# Reshaping a nanobody against a cupin domain

The starting design is a 113-residue nanobody that sits against several strands and loops of its target, a cupin type-2 domain-containing protein from Desulfarculaceae. Nothing here is measured in a laboratory: every structure and effect is computed.

Target: MPELPLARRIEVVRLPFTSEFATEKRFADTRGEGHLILNGPTVRRAGLFTLEPGAGYRGGHLHHGKSEYIYIAAGRGQAEFFCPATGERLEMELKAGDRLFITPGVAHRFRAQETLTFVELCDRPYEAEDDQTVDFDRE

Starting nanobody: QVQLQESGGGLVQAGGSLRLSCAASGNTISGYIMGWYRQAPGKEREFVAAISDDGDANYADSVKGRFTISRDNAKNTVYLQMNSLKPEDTAVYYCASILFGYWGQGTQVTVSS

The predicted pose of the binder on its target:
Amino acid sequence: MPELPLARRIEVVRLPFTSEFATEKRFADTRGEGHLILNGPTVRRAGLFTLEPGAGYRGGHLHHGKSEYIYIAAGRGQAEFFCPATGERLEMELKAGDRLFITPGVAHRFRAQETLTFVELCDRPYEAEDDQTVDFDRE
Amino acid sequence: QVQLQESGGGLVQAGGSLRLSCAASGNTISGYIMGWYRQAPGKEREFVAAISDDGDANYADSVKGRFTISRDNAKNTVYLQMNSLKPEDTAVYYCASILFGYWGQGTQVTVSS
Repeated sequence: MPELPLARRIEVVRLPFTSEFATEKRFADTRGEGHLILNGPTVRRAGLFTLEPGAGYRGGHLHHGKSEYIYIAAGRGQAEFFCPATGERLEMELKAGDRLFITPGVAHRFRAQETLTFVELCDRPYEAEDDQTVDFDRE
Repeated sequence: QVQLQESGGGLVQAGGSLRLSCAASGNTISGYIMGWYRQAPGKEREFVAAISDDGDANYADSVKGRFTISRDNAKNTVYLQMNSLKPEDTAVYYCASILFGYWGQGTQVTVSS
């Protein structure tokens, strides 16, 4: 099956900070701060993570069947993507409010420039057979 | 582990202006939504204003057009410019990193008629 270009296998949106109605947004009011991260897709696994500057990478793997959303709740950093099947690579800056959608077969890792806090939302439960560690530094 | 310290409060006559500052230490705030809240004696705390990491701001209706929130990420500081002050603005003003529950000690603003 032909693979899509790497740039089409990663979707990035930035959640607006607004008091107006939106199904996905960031907001603040008297009760506090809210992040409406994802509206619609089925989620079977969720996680909350932090990553400190200077602590290296989190991630470094791909999933064979699982798709996932990564939402940056706070901080700044960089993502690296690598598709071993095609050899393609992509890098992008991570900022608060960014939500990434990463399809199967796309390896990803993150590093922090300022403490990252992020949420992972997956369409499938954890299965060890679905994970493949990927060495981003090999040719 | 962010520590927040407000300053700039005081006594001011109605119609006057004050600028509040919120200095952060222990970690950078540049990637955070930051806010100002206030609490008058005998009343519940209420939202005043919030600012996203890249400068988008939201305001309570009672302060729109009079107050301006801003940030200087290089100084790790958030500001609240308060113009056209009214006696109803009298309160202790708190700076907050709302999502993570970090709050300053507060600074008193008193607006005399």

Numbering is sequential along each chain, with no antibody scheme applied. In CDR1, binder T28 and S30 meet target E114, while I33 rests on target F17, R26 and E33. CDR2 gathers around target F17 and forms salt bridges from D53 and D54 to target arginines. CDR3 lies along target G32, E33, H35 and A74, and framework residues Y37 and F47 meet the target's D29–T30 loop.

Each variant is built from, and compared with, the best design so far, called the parent sequence.

## G31S and I98T

With G31S and I98T in place, predicted binding is stronger than for the starting design. In CDR1, G31 makes a backbone hydrogen bond with target G75; serine also bonds to that backbone and adds packing. In CDR3, I98 only packs on target G32 and E33, whereas threonine keeps G32 and hydrogen-bonds to the E33 backbone. Small polar side chains plausibly suit these accessible backbone groups, though neither swap can be credited alone. Both enter the parent sequence.

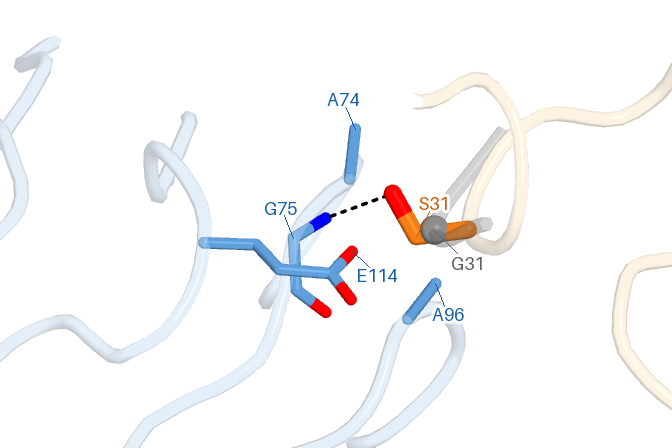
G31S near target G75 and E114, with the old side chain gray, the new one orange and target residues blue. The close-ups each come from a single predicted structure, whose polar contacts are dashed; the text goes by what most predictions agree on, which may be fewer bonds.

## T28R, D53Q and F100L

Computed affinity following T28R, D53Q and F100L turns out lower. R28 packs on target E114 as threonine does. Q53 trades salt bridges with target R14 and R26 for a hydrogen bond to R26 and packing on A96, while binder D54 picks up a bridge to R26. L100 loses phenylalanine's contacts with target A74 and T117, and binder L99 leaves target H35. The cost could lie in either loop, and the parent sequence stands.

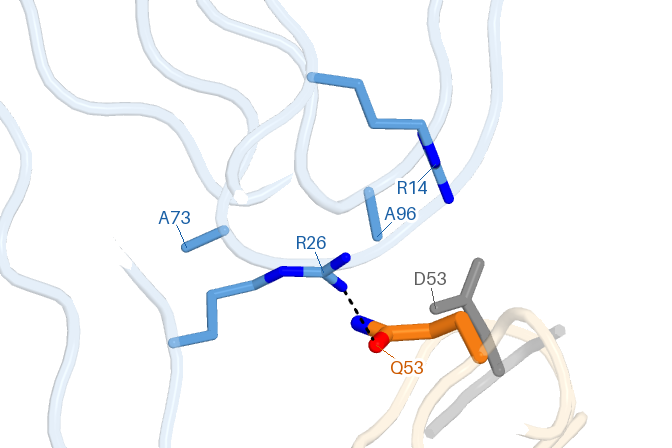
D53Q with target R14, R26 and A96.

## I33V and N58S

The predicted outcome of I33V and N58S is a loss of binding. Valine, one carbon shorter, keeps target F17 and E33 but no longer reaches R26. In CDR2, N58 packs on target F17 and T18 and bonds to the S19 backbone; serine retains only F17. Both swaps probably leave space unfilled, and neither is kept.

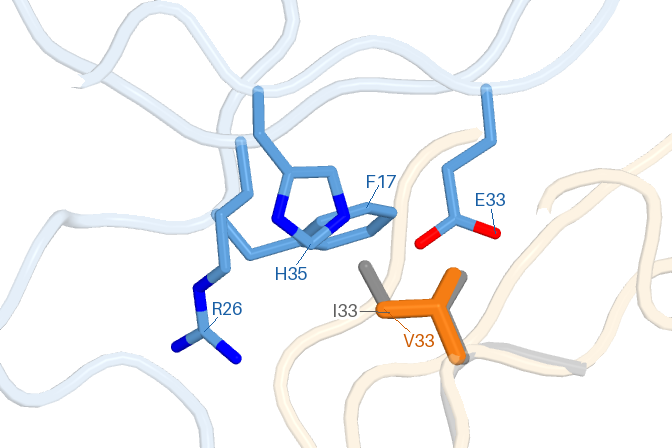
I33V among target F17, R26 and E33.

## I51V, D54Y and L99I

When I51V, D54Y and L99I are tried, binding drops in the model. Binder position 51 only grazes target F17 with either side chain. Y54 hydrogen-bonds to and packs on target R14, but cannot replace aspartate's charge pairing. I99 packs on target E33 and H35 without leucine's backbone bond to E33. Either lost interaction may matter, and the variant is set aside.

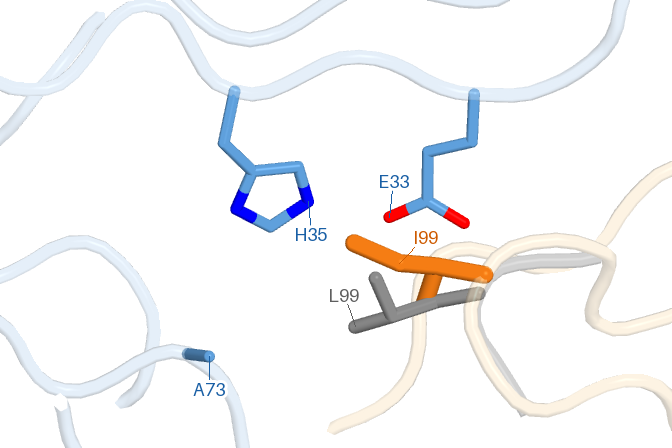
L99I beside target E33 and H35.

## D53L, D56G and L99A

The change to D53L, D56G and L99A makes the predicted hold much looser. The variant has no reliable placement on the target, so only the old contacts can guide an explanation. Leucine removes all polar bonding from the position facing target R14 and R26, and alanine shortens the side chain lying on target H35. D56 only brushes target F17, but glycine could make CDR2 more flexible. The parent sequence is unchanged.

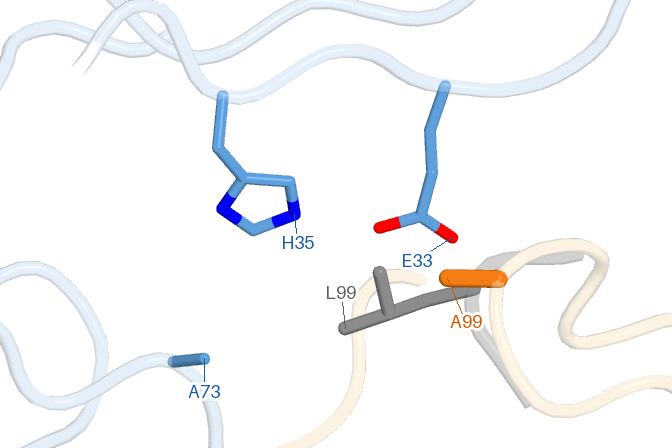
L99A with target E33, H35 and A73.

## I33R, A57Y and N58M

With I33R, A57Y and N58M in place, modelled binding is far weaker than for the parent sequence, and no dependable complex emerges. Arginine would put a long, positive side chain where isoleucine packs against target F17 and the likewise positive R26. Tyrosine adds bulk at a position hardly touching F17, and methionine lacks the amide of N58, which bonds to target S19. All are discarded.

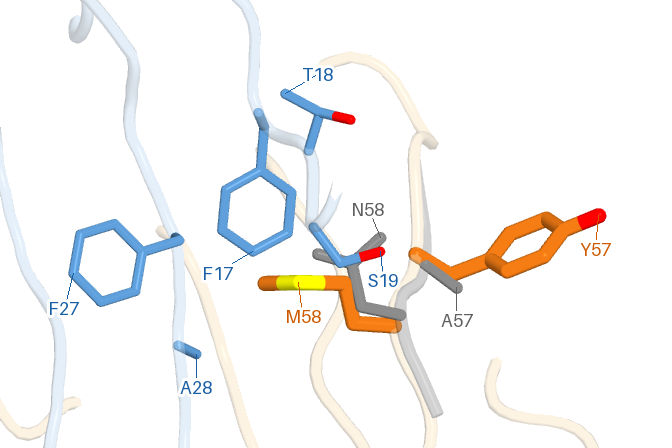
N58M and A57Y near target F17, T18 and S19.

## S30I and D54F

Predicted affinity following S30I and D54F turns out much lower, with the binder's position unresolved. In the parent sequence, S30 hydrogen-bonds to target E114 and D54 pairs with target R14. Hydrophobic side chains can offer neither interaction, which likely leaves these charged groups poorly satisfied. Neither swap is retained.

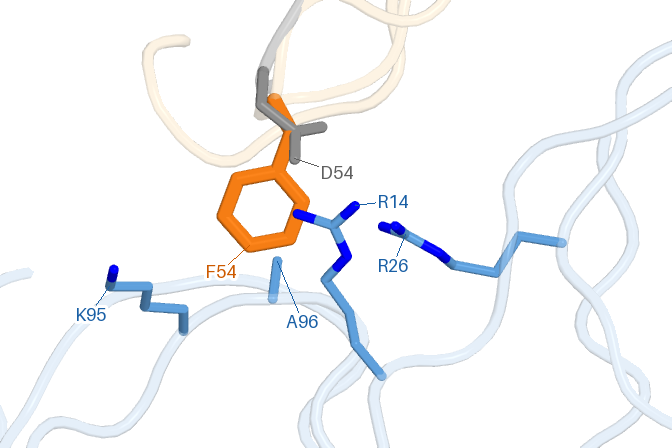
D54F near target R14 and R26.

## S31D, S52T and D56Y

The computed outcome of S31D, S52T and D56Y is a large loss of binding. Aspartate adds charge where S31 meets the target G75 backbone, close to acidic E114. Threonine and tyrosine enlarge binder positions 52 and 56, which respectively pack on and skim target F17. Repulsion and crowding are both possible, but there is no trustworthy pose in which to check them. The parent sequence stays.

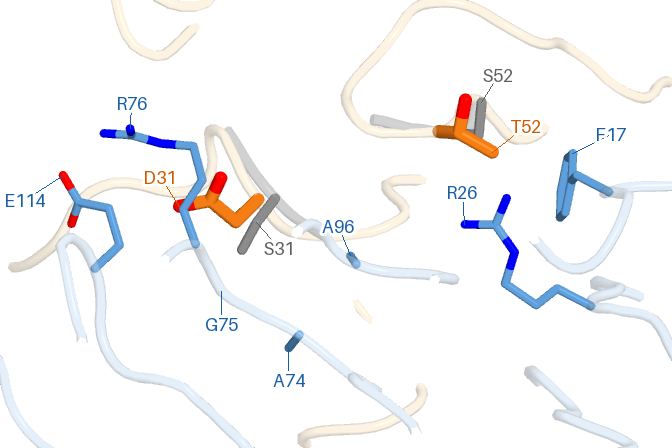
S31D and S52T with target F17, G75 and E114.

## S31R and S52D

On trying S31R and S52D, modelled binding drops sharply and no clear binding arrangement remains. Arginine may be too large for serine's close approach to target G75, and aspartate brings a charge against the nonpolar ring of target F17. Both positions may prefer small, neutral residues, so far as a joint change can show. The serines stay.

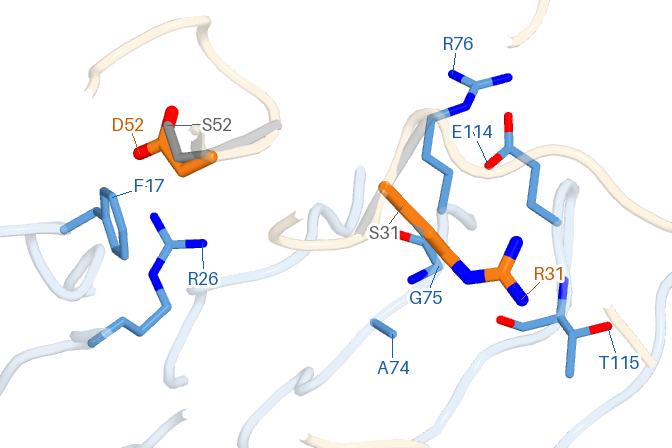
S31R and S52D laid onto the earlier design's pose, near target F17, G75 and R76.

## T28K, I33Y and S52L

Changing to T28K, I33Y and S52L leaves the expected hold far looser, without a settled pose. Lysine replaces the threonine lying on target E114 and could in principle complement its charge. Tyrosine and leucine, however, enlarge positions that already touch target F17 and may overfill that space. The variant is dropped.

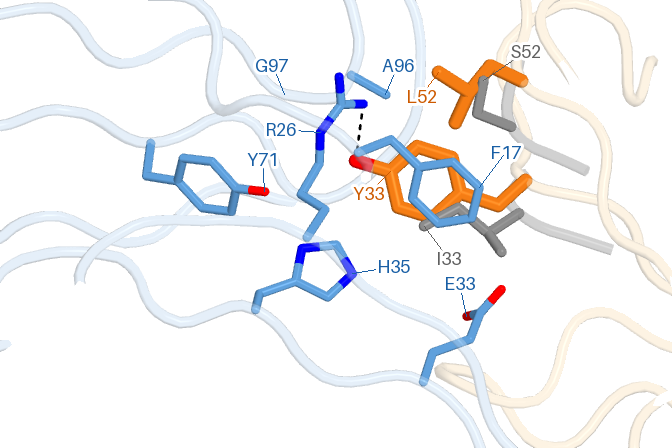
I33Y and S52L around target F17, R26 and E33.

## T28Q, A50P and F100M

With T28Q, A50P and F100M in place, predicted binding is much weaker, and the nanobody cannot be placed with confidence. Glutamine alters the contact with target E114, and methionine replaces the ring on target A74 and T117. A50 only lightly touches target F17 and A28, but proline removes a backbone NH and could distort the start of CDR2. The old contacts do not single out a cause, and none of the swaps is kept.

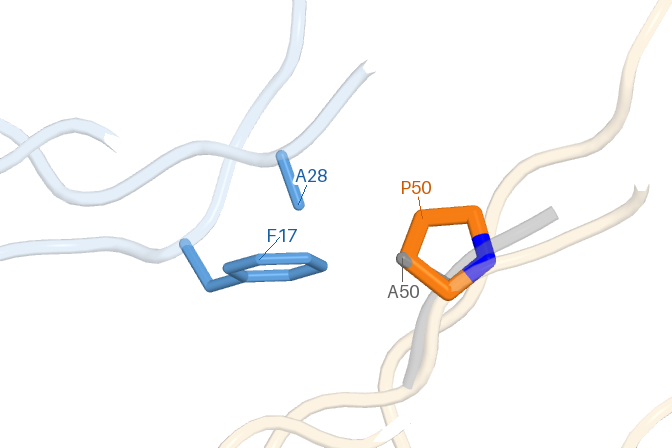
A50P beside target F17 and A28.

## S31G, D53W and T98V

Modelled affinity following S31G, D53W and T98V turns out far lower, with no credible pose. Glycine gives up serine's packing on target G75, and valine removes the hydroxyl beside target E33. The starting design does dock with glycine and a hydrophobic residue at these positions, so suspicion falls more on tryptophan, a bulky substitute for the aspartate facing target R14 and R26. The parent sequence remains.

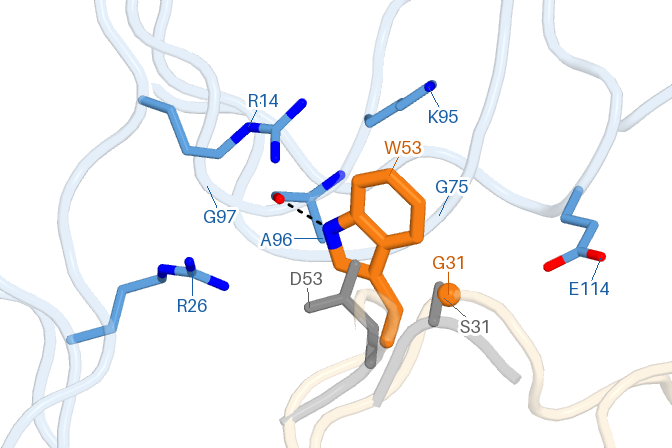
D53W and S31G with target R14, R26 and G75.

## T28R, N58I and F100Q

The predicted outcome of T28R, N58I and F100Q is a gain in binding. I58 gives up asparagine's hydrogen bond but packs on target F17, T18, S19 and now F27, a patch whose aromatic rings suit a branched hydrocarbon. R28 and Q100 retain only faint contact with target E114 and A74, respectively. The broader packing at 58 is the likeliest benefit, although it is not tested alone. All three swaps join the parent sequence.

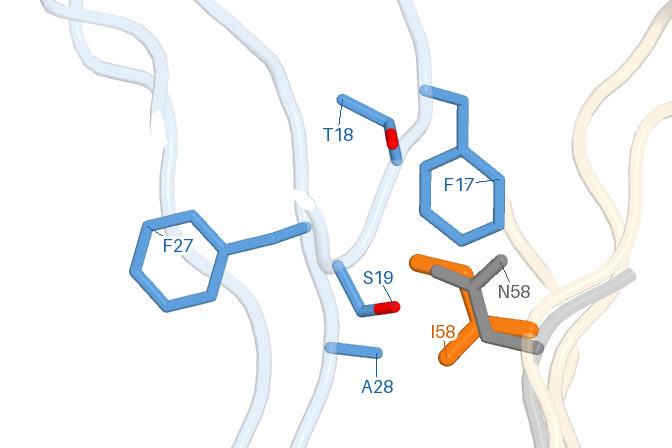
N58I against target F17, T18, S19 and F27.

## I51N, D53N and L99I

When I51N, D53N and L99I are tried, computed binding rises. N51, like isoleucine, scarcely meets target F17. N53 exchanges aspartate's salt bridges for hydrogen bonds to target R26 and the A96 backbone, and packs on A96; an amide can both accept and donate such bonds. I99 keeps leucine's backbone bond to target E33 and its packing on E33 and A73, and adds A74.

In the earlier variant containing L99I that backbone bond is absent, so the swap's effect probably depends on its surroundings. Meanwhile, binder R28 and S31 gain backbone bonds to target E114 and G75, respectively. All three swaps are carried forward.

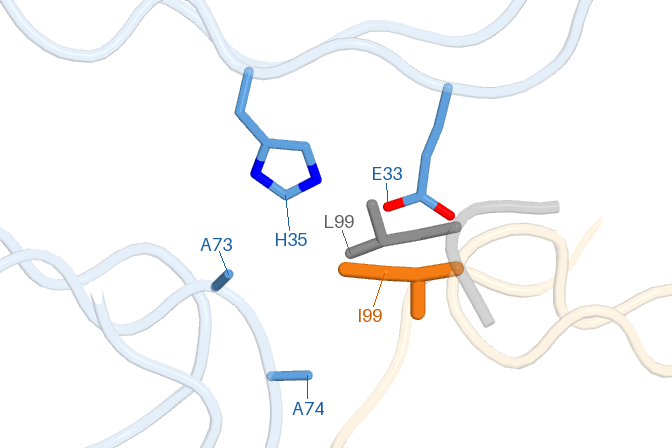
L99I with target E33, A73 and A74.

## S31D, N53T and I58L

The change to S31D, N53T and I58L makes the predicted hold much looser. D31 gains a salt bridge to target R76, but loses serine's hydrogen bond to target E114 and sets a negative charge beside it. Binder R28 also comes close to the like-charged R76. T53 keeps the bond to target A96 but loses R26, while L58 touches the same residues as isoleucine. Repulsion and lost bonding plausibly outweigh the new bridge, and the parent sequence stands.

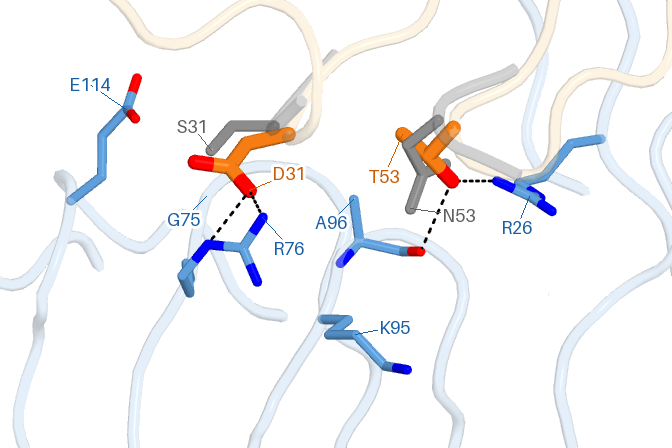
S31D and N53T with target R26, R76, A96 and E114.

## S52E, T98S and I99V

With S52E, T98S and I99V in place, expected binding is far weaker, and no firm pose is found. Glutamate brings length and charge to the contact with target F17. The CDR3 swaps each remove a carbon, from the threonine on target G32 and E33 and from the isoleucine on target E33, A73 and A74. Crowding in one loop may combine with thinner packing in the other. The variant is not kept.

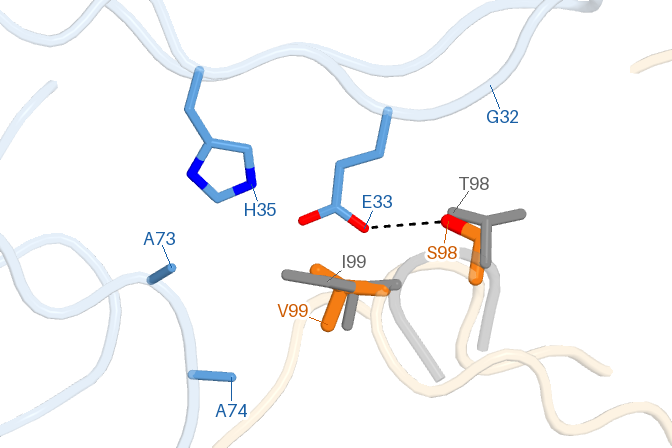
I99V and T98S along target G32, E33, A73 and A74.

## Y32W and S52R

Predicted affinity following Y32W and S52R turns out much lower, again without a reliable pose. Tryptophan enlarges the CDR1 ring resting on target A74, while arginine replaces the small serine against target F17, near positive R26. Every replacement tried at 52 is larger than serine and accompanies a large loss, suggesting little room there, though each comes with other swaps. The parent sequence is retained.

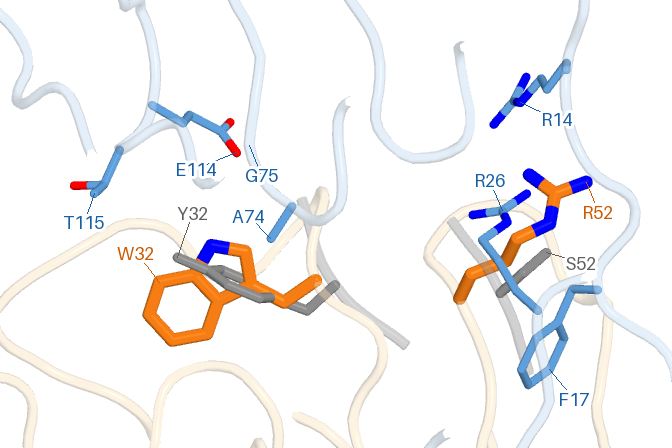
S52R and Y32W near target F17, R26 and A74.

## What the target wants

The best design carries T28R, G31S, I51N, D53N, N58I, I98T, L99I and F100Q. It is predicted to bind far better than the start, with moderate confidence in its modelled interface.

Final nanobody: QVQLQESGGGLVQAGGSLRLSCAASGNRISSYIMGWYRQAPGKEREFVAANSNDGDAIYADSVKGRFTISRDNAKNTVYLQMNSLKPEDTAVYYCASTIQGYWGQGTQVTVSS

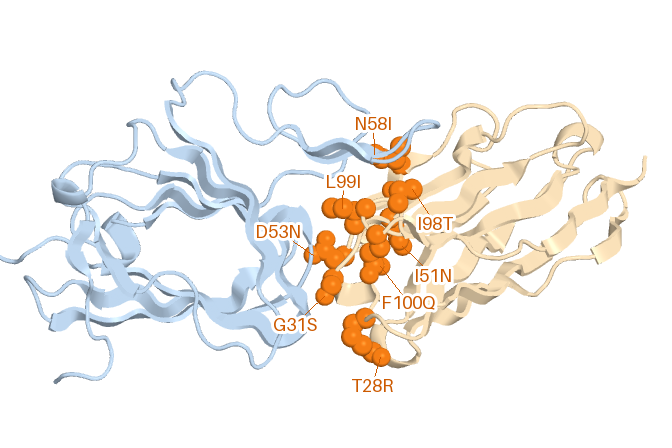
The final complex, with the target pale blue, the binder pale orange and side chains that differ from the start as orange spheres.

The predictions favor a close fit around target F17, with isoleucine at binder 33 and 58 and small residues at 50 and 52. Beside it, they favor a compact polar residue at 53, best seen as asparagine bridging target R26 and A96, and aspartate at 54 for target R14 and R26.

They also favor a small, neutral serine at binder 31 for target G75 and E114, threonine at 98 to bond with target E33, and leucine or isoleucine at 99 to pack beside it. Framework Y37 and F47, never varied, meet the target's D29–T30 loop. Binder positions 28, 51 and 100 appear more permissive.

The changes to avoid, by these predictions, are charge at 31, anything larger at 52, resizing 33, hydrophobic residues at 53 or 54, and shortening 99. Because every variant combines swaps, these preferences remain inferences.